The target is an HNH domain-containing protein from the Bacteroidota/Chlorobiota group. Its binding site combines several strands with neighboring loops, mixing hydrophobic side chains with polar groups and exposed backbone.

Target sequence: MLDNKKKGNIIMKTNYLCPKCKGVLNVGEYVIFSTRNKNHDVGLLLLHPELGNYKVVKHPDYNYEEGENLEFFCPICHKSLSTGGEKKLVKILMVDKNKTFNVLFSQIAGEKSTYKIIGDNVEAFGKHKLKYLDFLNSLDNYPYKNTKTL

The starting design is a 70-residue minibinder: MKNRFSIKDGKLYFNGKRFSPESLRKSGLDIEEIIYEFLDFVAEYKKKNPKELQDAYRRFVEVLQFFFRQ

Predicted structure:
């Protein structure tokens, strides 16, 4: 059985949802967020839907500094997407072929750490992927491992 | 060039009408063009009252998803 789906040659439609309102965050070839920087300026960020691809589209006049904690909000229901803990992580849902994953990524500007989670399985992406991996693999972080608990 | 988006009474308009899937169909714009025009609109408008953008964000996302989800 050949399971070789060429990622570069097939446009894979993966839906990302706000965990609170369940609204779809996909817009074209982007996932869209409302954000607020440390100076309380607000802007839209359009992120690449491929996990581990950190391309960002934004207005050139909306700026923030590397290392800055950005607040992420759902542009539909306007609620915060932060996990609320001491770890600076955003949480969204990813729906792929009847499976729902928790996707967490760093809200720290320039930090390339993304995690795809279902049940006990954590798949990590990005050059900073080790930063939160031990935390997320811990049993104490069970709510991040089950979409029902959120 | 003048931006076609506007906000009237807290609601998002395009070419003087409520922004809708019909706005996209009539415009002939591709998705990148409409996204960049909206980003430019937001960058200008937010300097006045960023809280008035909540309906605009929601409406923009809903219309694009409706138009392109099919």
């Amino acid at each position: 059985m050949l399971d070789n789906k060429k990622k570069g040659n097939i446009i894979m439609k993966t839906n990302y949802l706000c965990p609170k309102c369940k609204g779809v965050l996909n817009v074209g070839e982007y996932v869209i967020f409302s954000t607020r920087n440390k100076n309380h300026d607000v802007g839209l960020l359009l992120l690449h839907p491929e996990l581990g691809n950190y391309k960002v589209v934004k207005h050139p006049d909306y700026n923030y500094e590397e290392g800055e904690n950005l607040e992420f909000f759902c542009p539909i229901c306007h609620k915060s997407l932060s996990t609320g803990g001491e770890k600076k992580l955003v949480k969204i849902l990813m729906v792929d072929k009847n499976k729902t994953f928790n996707v967490l990524f760093s809200q720290i500007a320039g930090e390339k750490s993304t995690y795809k989670i279902i049940g006990d399985n954590v798949e990590a992406f990005g050059k900073h992927k080790l930063k939160y991996l031990d935390f997320l693999n811990s049993l104490d972080n069970y709510p991040y491992k089950n979409t029902k608990t959120l | 060039m003048k931006n076609r988006f506007s906000i009237k009474d807290g609601k998002l308009y395009f070419n003087g009408k409520r922004f809708s899937p019909e706005s996209l169909r009539k415009s002939g714009l591709d998705i990148e063009e409409i996204i960049y025009e909206f980003l430019d609109f937001v960058a200008e408008y937010k300097k006045k009252n960023p809280k008035e953008l909540q309906d605009a964000y929601r409406r923009f996302v809903e219309v694009l998803q409706f138009f392109f989800r099919q």

The binder's second helix lies against target residues including Tyr30, Leu44, Leu46 and His59, while its third helix meets the target's Ile32 and the loops around Val27 and Pro75. All structures and binding effects described here are computed predictions, not measurements.

## Trial 1: Phe68 to Glu

If the binder's phenylalanine 68 is mutated to glutamate, the complex is predicted to form far more readily. Phe68, on the third helix, has no stable contact with the target, whereas Glu68 hydrogen bonds to the backbone of target Gly28. This added attachment to a loop plausibly explains the gain. The variant becomes the current lead, and Glu68 is carried forward.

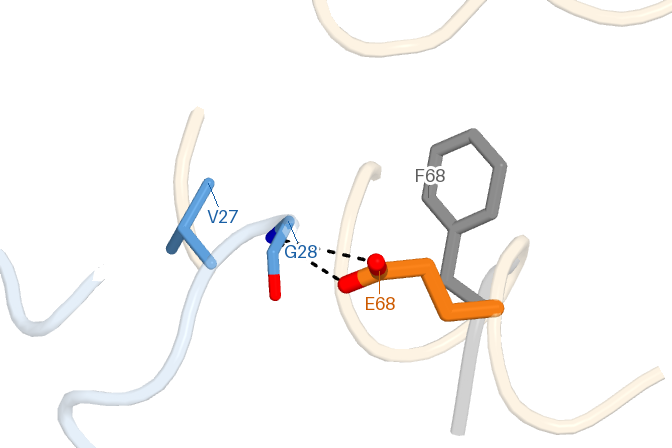
Phenylalanine 68 (old side chain, gray) to glutamate (new, orange), with target Val27 and Gly28 in blue. The close-ups each come from a single predicted structure, whose polar contacts are dashed; only those that persist from model to model count as bonds in the text.

## Trial 2: Asp40 to Leu

Relative to the current lead, mutating aspartate 40 to leucine sharply lowers predicted affinity. Asp40, on the second helix, hydrogen bonds to target His59. Leucine can only rest against that ring, and binder Tyr36 also loses contact with target Val57. The histidine appears to need a polar partner.

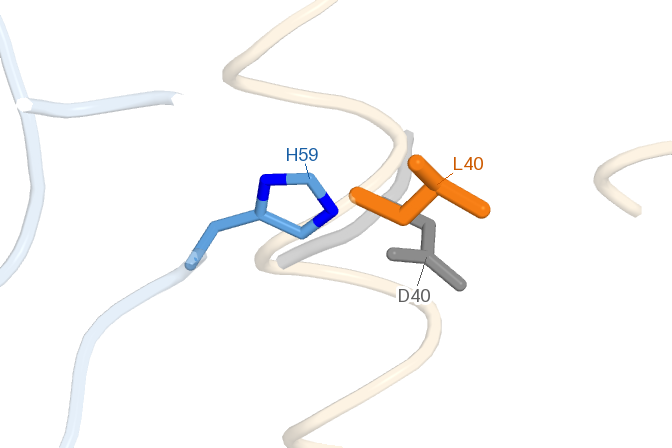
Aspartate 40 to leucine, with target His59.

## Trial 3: Asp40 to His

Following mutation of aspartate 40 to histidine, the target is expected to be bound about as well as by the current lead. His40 keeps the hydrogen bond to target His59 and also packs against it. Binder Tyr36 again leaves target Val57, which suggests that the missing hydrogen bond is leucine's main problem. The lead retains Asp40.

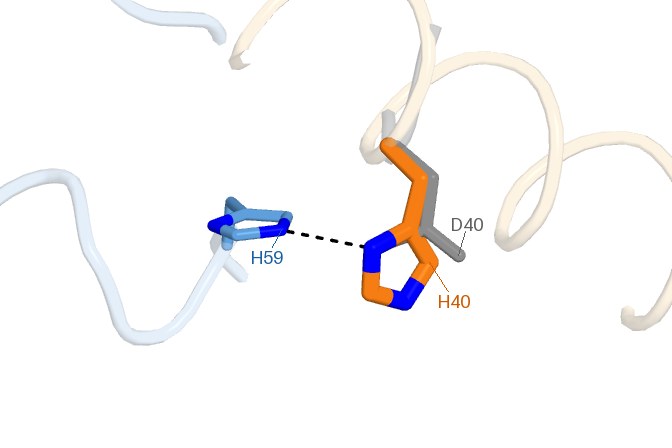
Aspartate 40 to histidine, with target His59.

## Trial 4: Phe38 to Tyr

For the phenylalanine 38 to tyrosine variant, the modelled strength of binding shrinks. Both rings reach from the second helix to target Leu44, but elsewhere binder Val61 loses contact with target Ile32. The added hydroxyl may disturb the hydrophobic packing enough to shift the third helix.

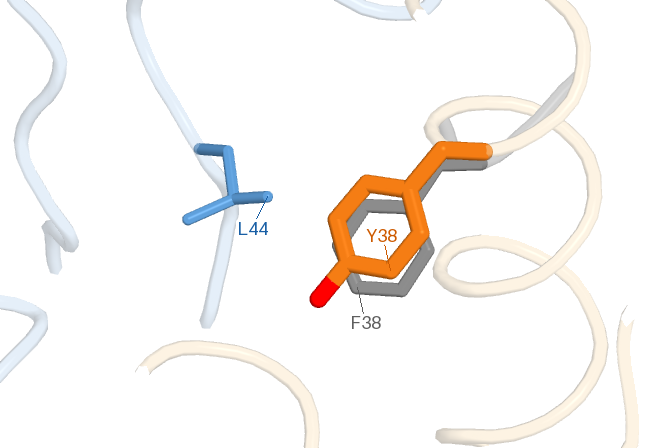
Phenylalanine 38 to tyrosine, with target Leu44.

## Trial 5: Ile31 to Tyr

With isoleucine 31 changed to tyrosine, predicted binding comes out weaker than for the current lead. In the lead, this second-helix residue only grazes target Gly28, while tyrosine packs against it. More contact does not help here, perhaps because the large ring is hard to accommodate beside the loop.

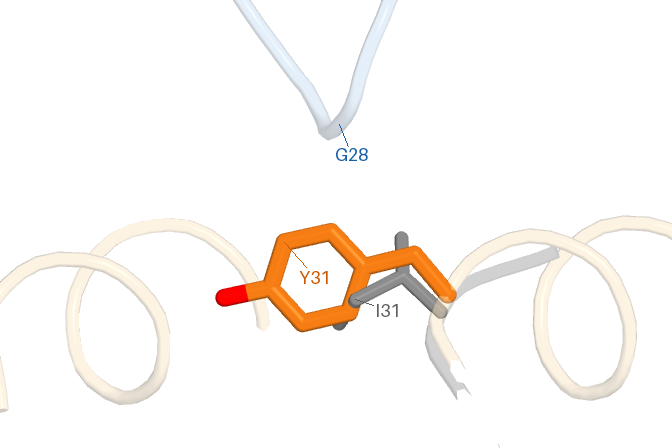
Isoleucine 31 to tyrosine, with target Gly28.

## Trial 6: Phe60 to Arg

If phenylalanine 60 is mutated to arginine, the complex is predicted to form far less readily. Phe60, on the third helix, sits against target Ile32. The variant cannot be placed reliably on the target, so its contacts are unknown. A charge in this hydrophobic setting is a likely cause.

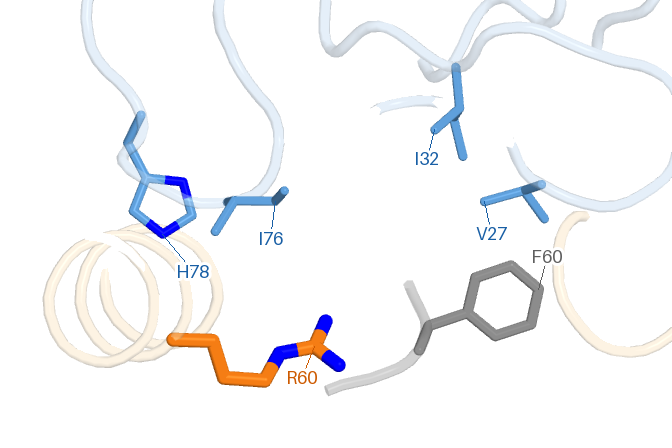
Phenylalanine 60 to arginine, overlaid on the current lead's pose, with target Val27, Ile32, Ile76 and His78.

## Trial 7: Gln65 to Leu

Against the current lead, mutating glutamine 65 to leucine greatly lowers computed affinity. From the third helix, Gln65 touches target Val24 and hydrogen bonds to the backbone of target Val24 and Asn26. Leucine's side chain cannot make such bonds. No dependable arrangement emerges for this complex, consistent with the amide anchoring the helix to that loop.

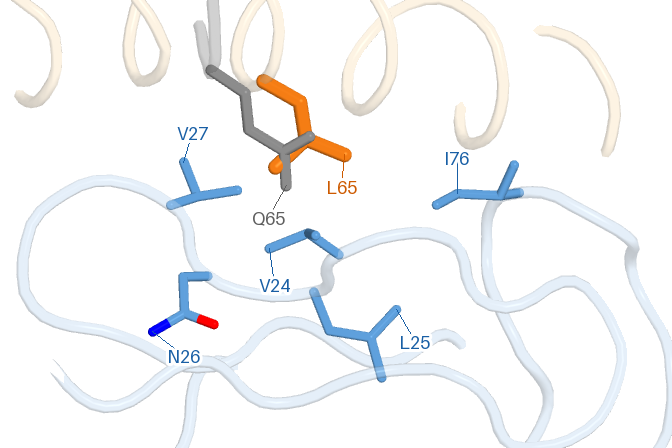
Glutamine 65 to leucine, with target Val24, Leu25, Asn26, Val27 and Ile76.

## Trial 8: Gln54 to His

After mutation of glutamine 54 to histidine, the target is predicted to be bound about as well as by the current lead. Either residue on the third helix packs against target His78 and hydrogen bonds to it through the binder's backbone. Such a bond needs no particular side chain, which may explain the tolerance. The lead is unchanged.

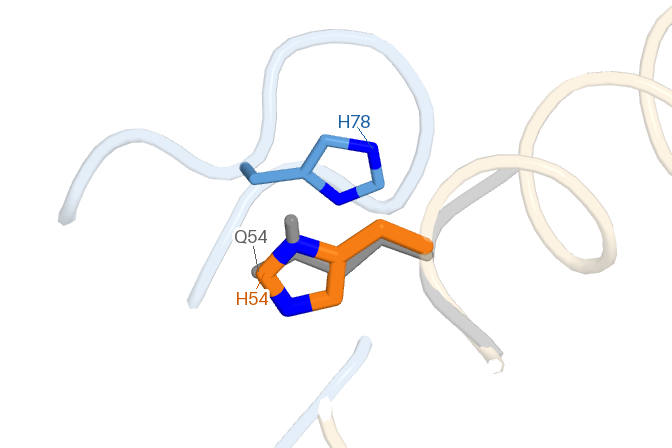
Glutamine 54 to histidine, with target His78.

## Trial 9: Leu39 to Val

For the leucine 39 to valine variant, predicted binding strength falls. Leu39, on the second helix, nestles against target Leu44, Leu46 and Lys58. The shorter valine touches target His59 instead. Binder Val42 gains a contact with target Leu44, but apparently cannot make up for leucine's reach.

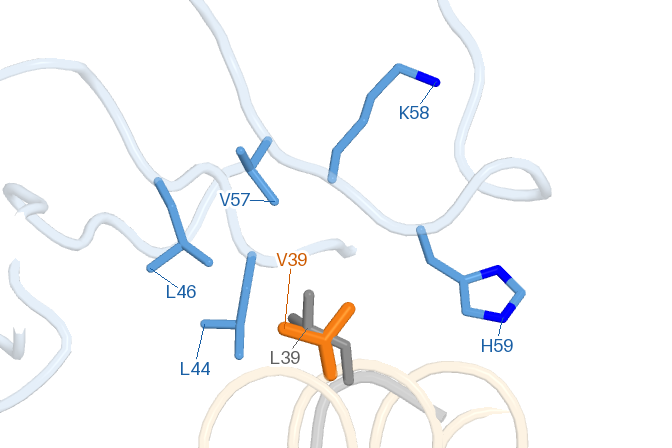
Leucine 39 to valine, with target Leu44, Leu46, Val57, Lys58 and His59.

## Trial 10: Leu39 to Tyr

With leucine 39 changed to tyrosine, modelled binding comes out far weaker than for the current lead. The ring gives up leucine's partners for target His59, Asp61 and Tyr62. Binder Ile35 also loses target Val27 and Tyr30, and binder Tyr57 loses target Pro75. Tyrosine seems too large for this space, unsettling both helices.

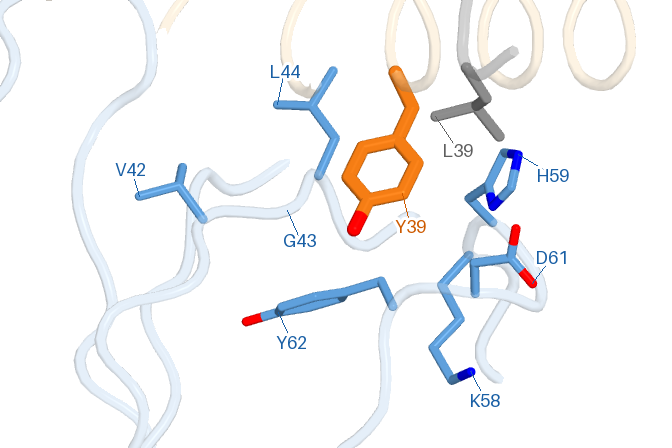
Leucine 39 to tyrosine, with target residues including Leu44, His59, Asp61 and Tyr62.

## Trial 11: Phe60 to Tyr

If phenylalanine 60 is mutated to tyrosine, the complex is expected to form much less readily. Both rings lie against target Ile32, so the contacts do not explain the loss. Together with the arginine result, it suggests that this position tolerates polar groups poorly.

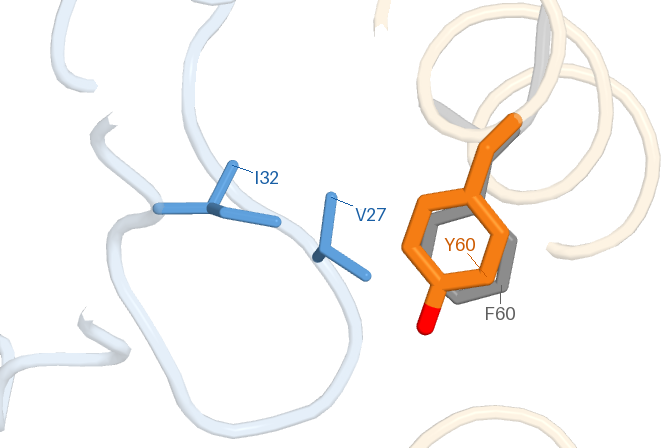
Phenylalanine 60 to tyrosine, with target Val27 and Ile32.

## Trial 12: Asp55 to Leu

With the current lead as the baseline, mutating aspartate 55 to leucine leaves predicted affinity about level. Both residues, on the third helix, only brush target His78, so their different chemistry probably matters little to the interface. Asp55 stays.

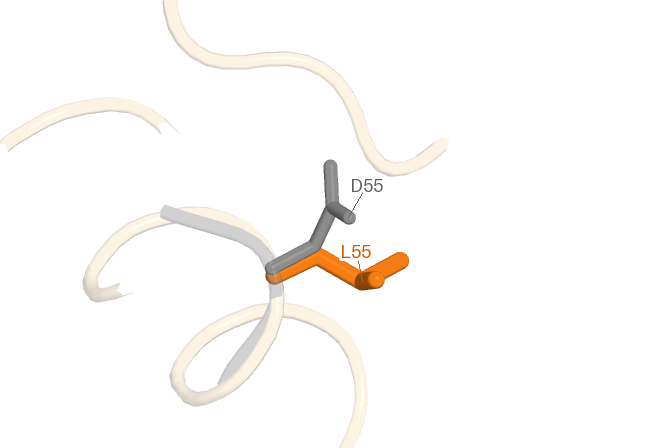
Aspartate 55 to leucine, with no target residue near enough to be drawn.

## Trial 13: Leu39 to Ser

Following mutation of leucine 39 to serine, the target is predicted to be bound far worse than by the current lead. The small, polar serine touches target His59 in place of leucine's partners. Binder Tyr36 trades target Val57 for His59, binder Ile35 loses target Tyr30, and binder Val61 loses target Val27. Taken with valine and tyrosine, this implies that both size and hydrophobicity matter here.

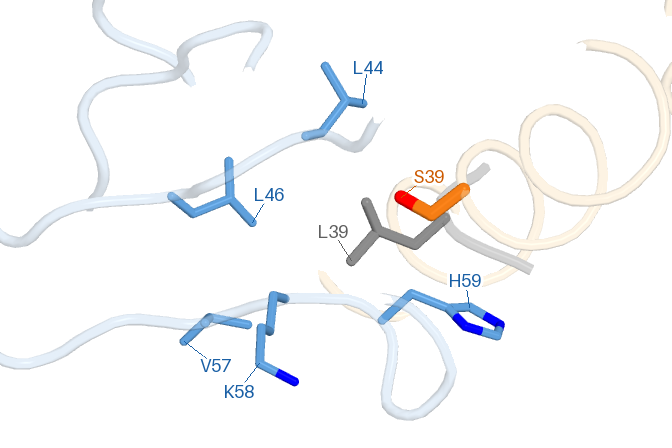
Leucine 39 to serine, with target Leu44, Leu46, Val57, Lys58 and His59.

## Trial 14: Glu32 to Arg

For the glutamate 32 to arginine variant, computed binding strength holds roughly steady. Glu32, on the second helix, hydrogen bonds to and packs against target Tyr30. Arginine instead forms a salt bridge with target Glu29, while binder Ile35 loses target Tyr30 and binder Tyr36 loses target Val57. The new charge pair may offset these losses. The lead keeps Glu32.

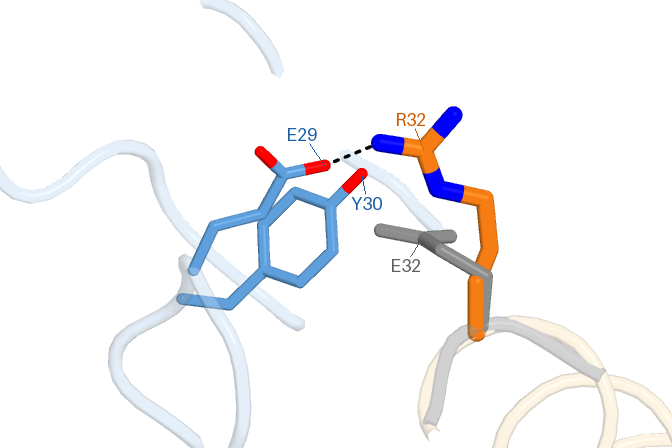
Glutamate 32 to arginine, with target Glu29 and Tyr30.

## Trial 15: Leu64 to Gln

With leucine 64 changed to glutamine, predicted binding comes out weaker than for the current lead. This third-helix position contacts target Val27 in both designs. Valine's side chain offers an amide no hydrogen bond, so glutamine probably sheds water without compensation.

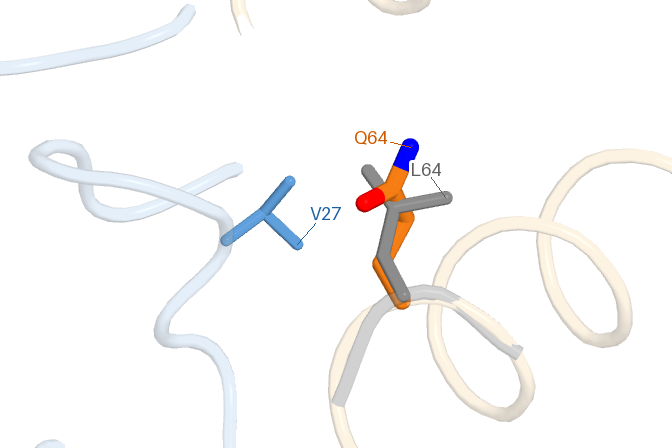
Leucine 64 to glutamine, with target Val27.

## Trial 16: Gln54 to Glu

If glutamine 54 is mutated to glutamate, the complex is predicted to form more readily. The backbone hydrogen bond and packing with target His78 both persist, so the contacts alone do not explain the gain. One possibility is that a negative charge suits the neighboring histidine. This variant, carrying Glu54 and Glu68, becomes the current lead.

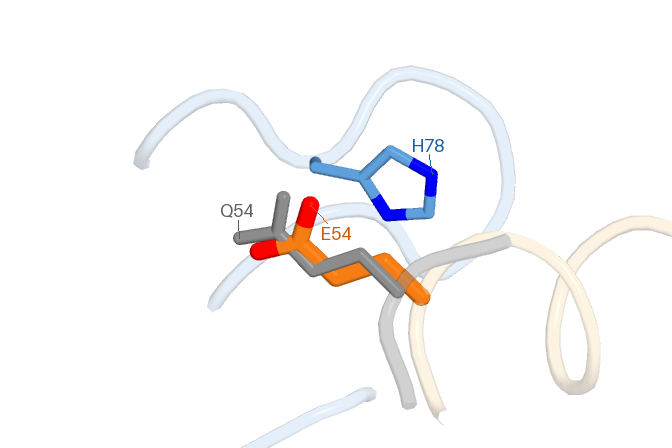
Glutamine 54 to glutamate, with target His78.

## Trial 17: Glu32 to Ile

Compared with the current lead, mutating glutamate 32 to isoleucine greatly lowers predicted affinity. Isoleucine still touches target Tyr30 but cannot hydrogen bond to it, and binder Ile35 loses contact with the same ring. Unlike arginine, it supplies no substitute polar interaction, which likely explains the difference.

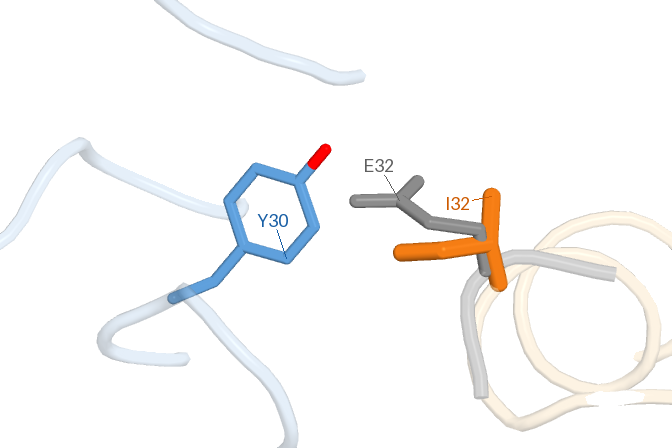
Glutamate 32 to isoleucine, with target Tyr30.

## What the target wants

The best design overall combines phenylalanine 68 to glutamate with glutamine 54 to glutamate. It is predicted to bind far better than the starting design, through a confidently modelled interface.

Final sequence: MKNRFSIKDGKLYFNGKRFSPESLRKSGLDIEEIIYEFLDFVAEYKKKNPKELEDAYRRFVEVLQFFERQ

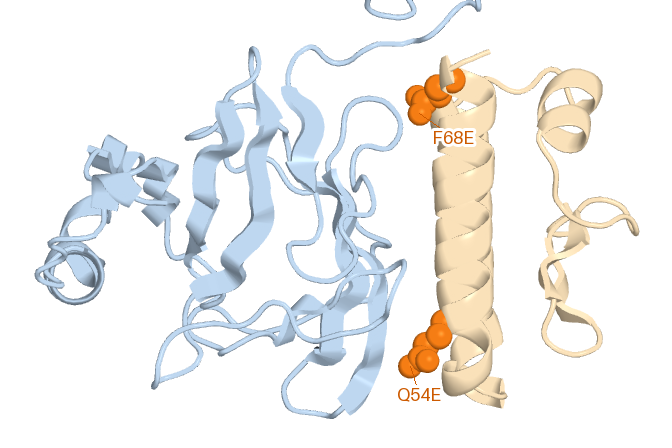
The whole final complex, with the target pale blue, the binder pale orange, and the side chains of binder Glu54 and Glu68 as orange spheres.

The predictions favor a closely fitted hydrophobic center, where binder Ile35, Phe38, Leu39, Tyr57, Val61 and Leu64 cover target Val27, Ile32, Leu44, Leu46 and Pro75. Leucine suits binder position 39 better than the smaller or larger residues tried. Polar groups are best avoided at binder positions 38, 60 and 64, as is tyrosine at 31.

Around that center, the predictions favor polar partners: binder Gln65 and Glu68 for the target's loop backbone, Glu54 beside target His78, and a hydrogen-bonding residue at position 40 for target His59. Binder position 32 does best with a side chain that can bond to target Tyr30 or Glu29. Avoid purely hydrophobic replacements at binder positions 32, 40 and 65, where each one tried carries a large predicted cost.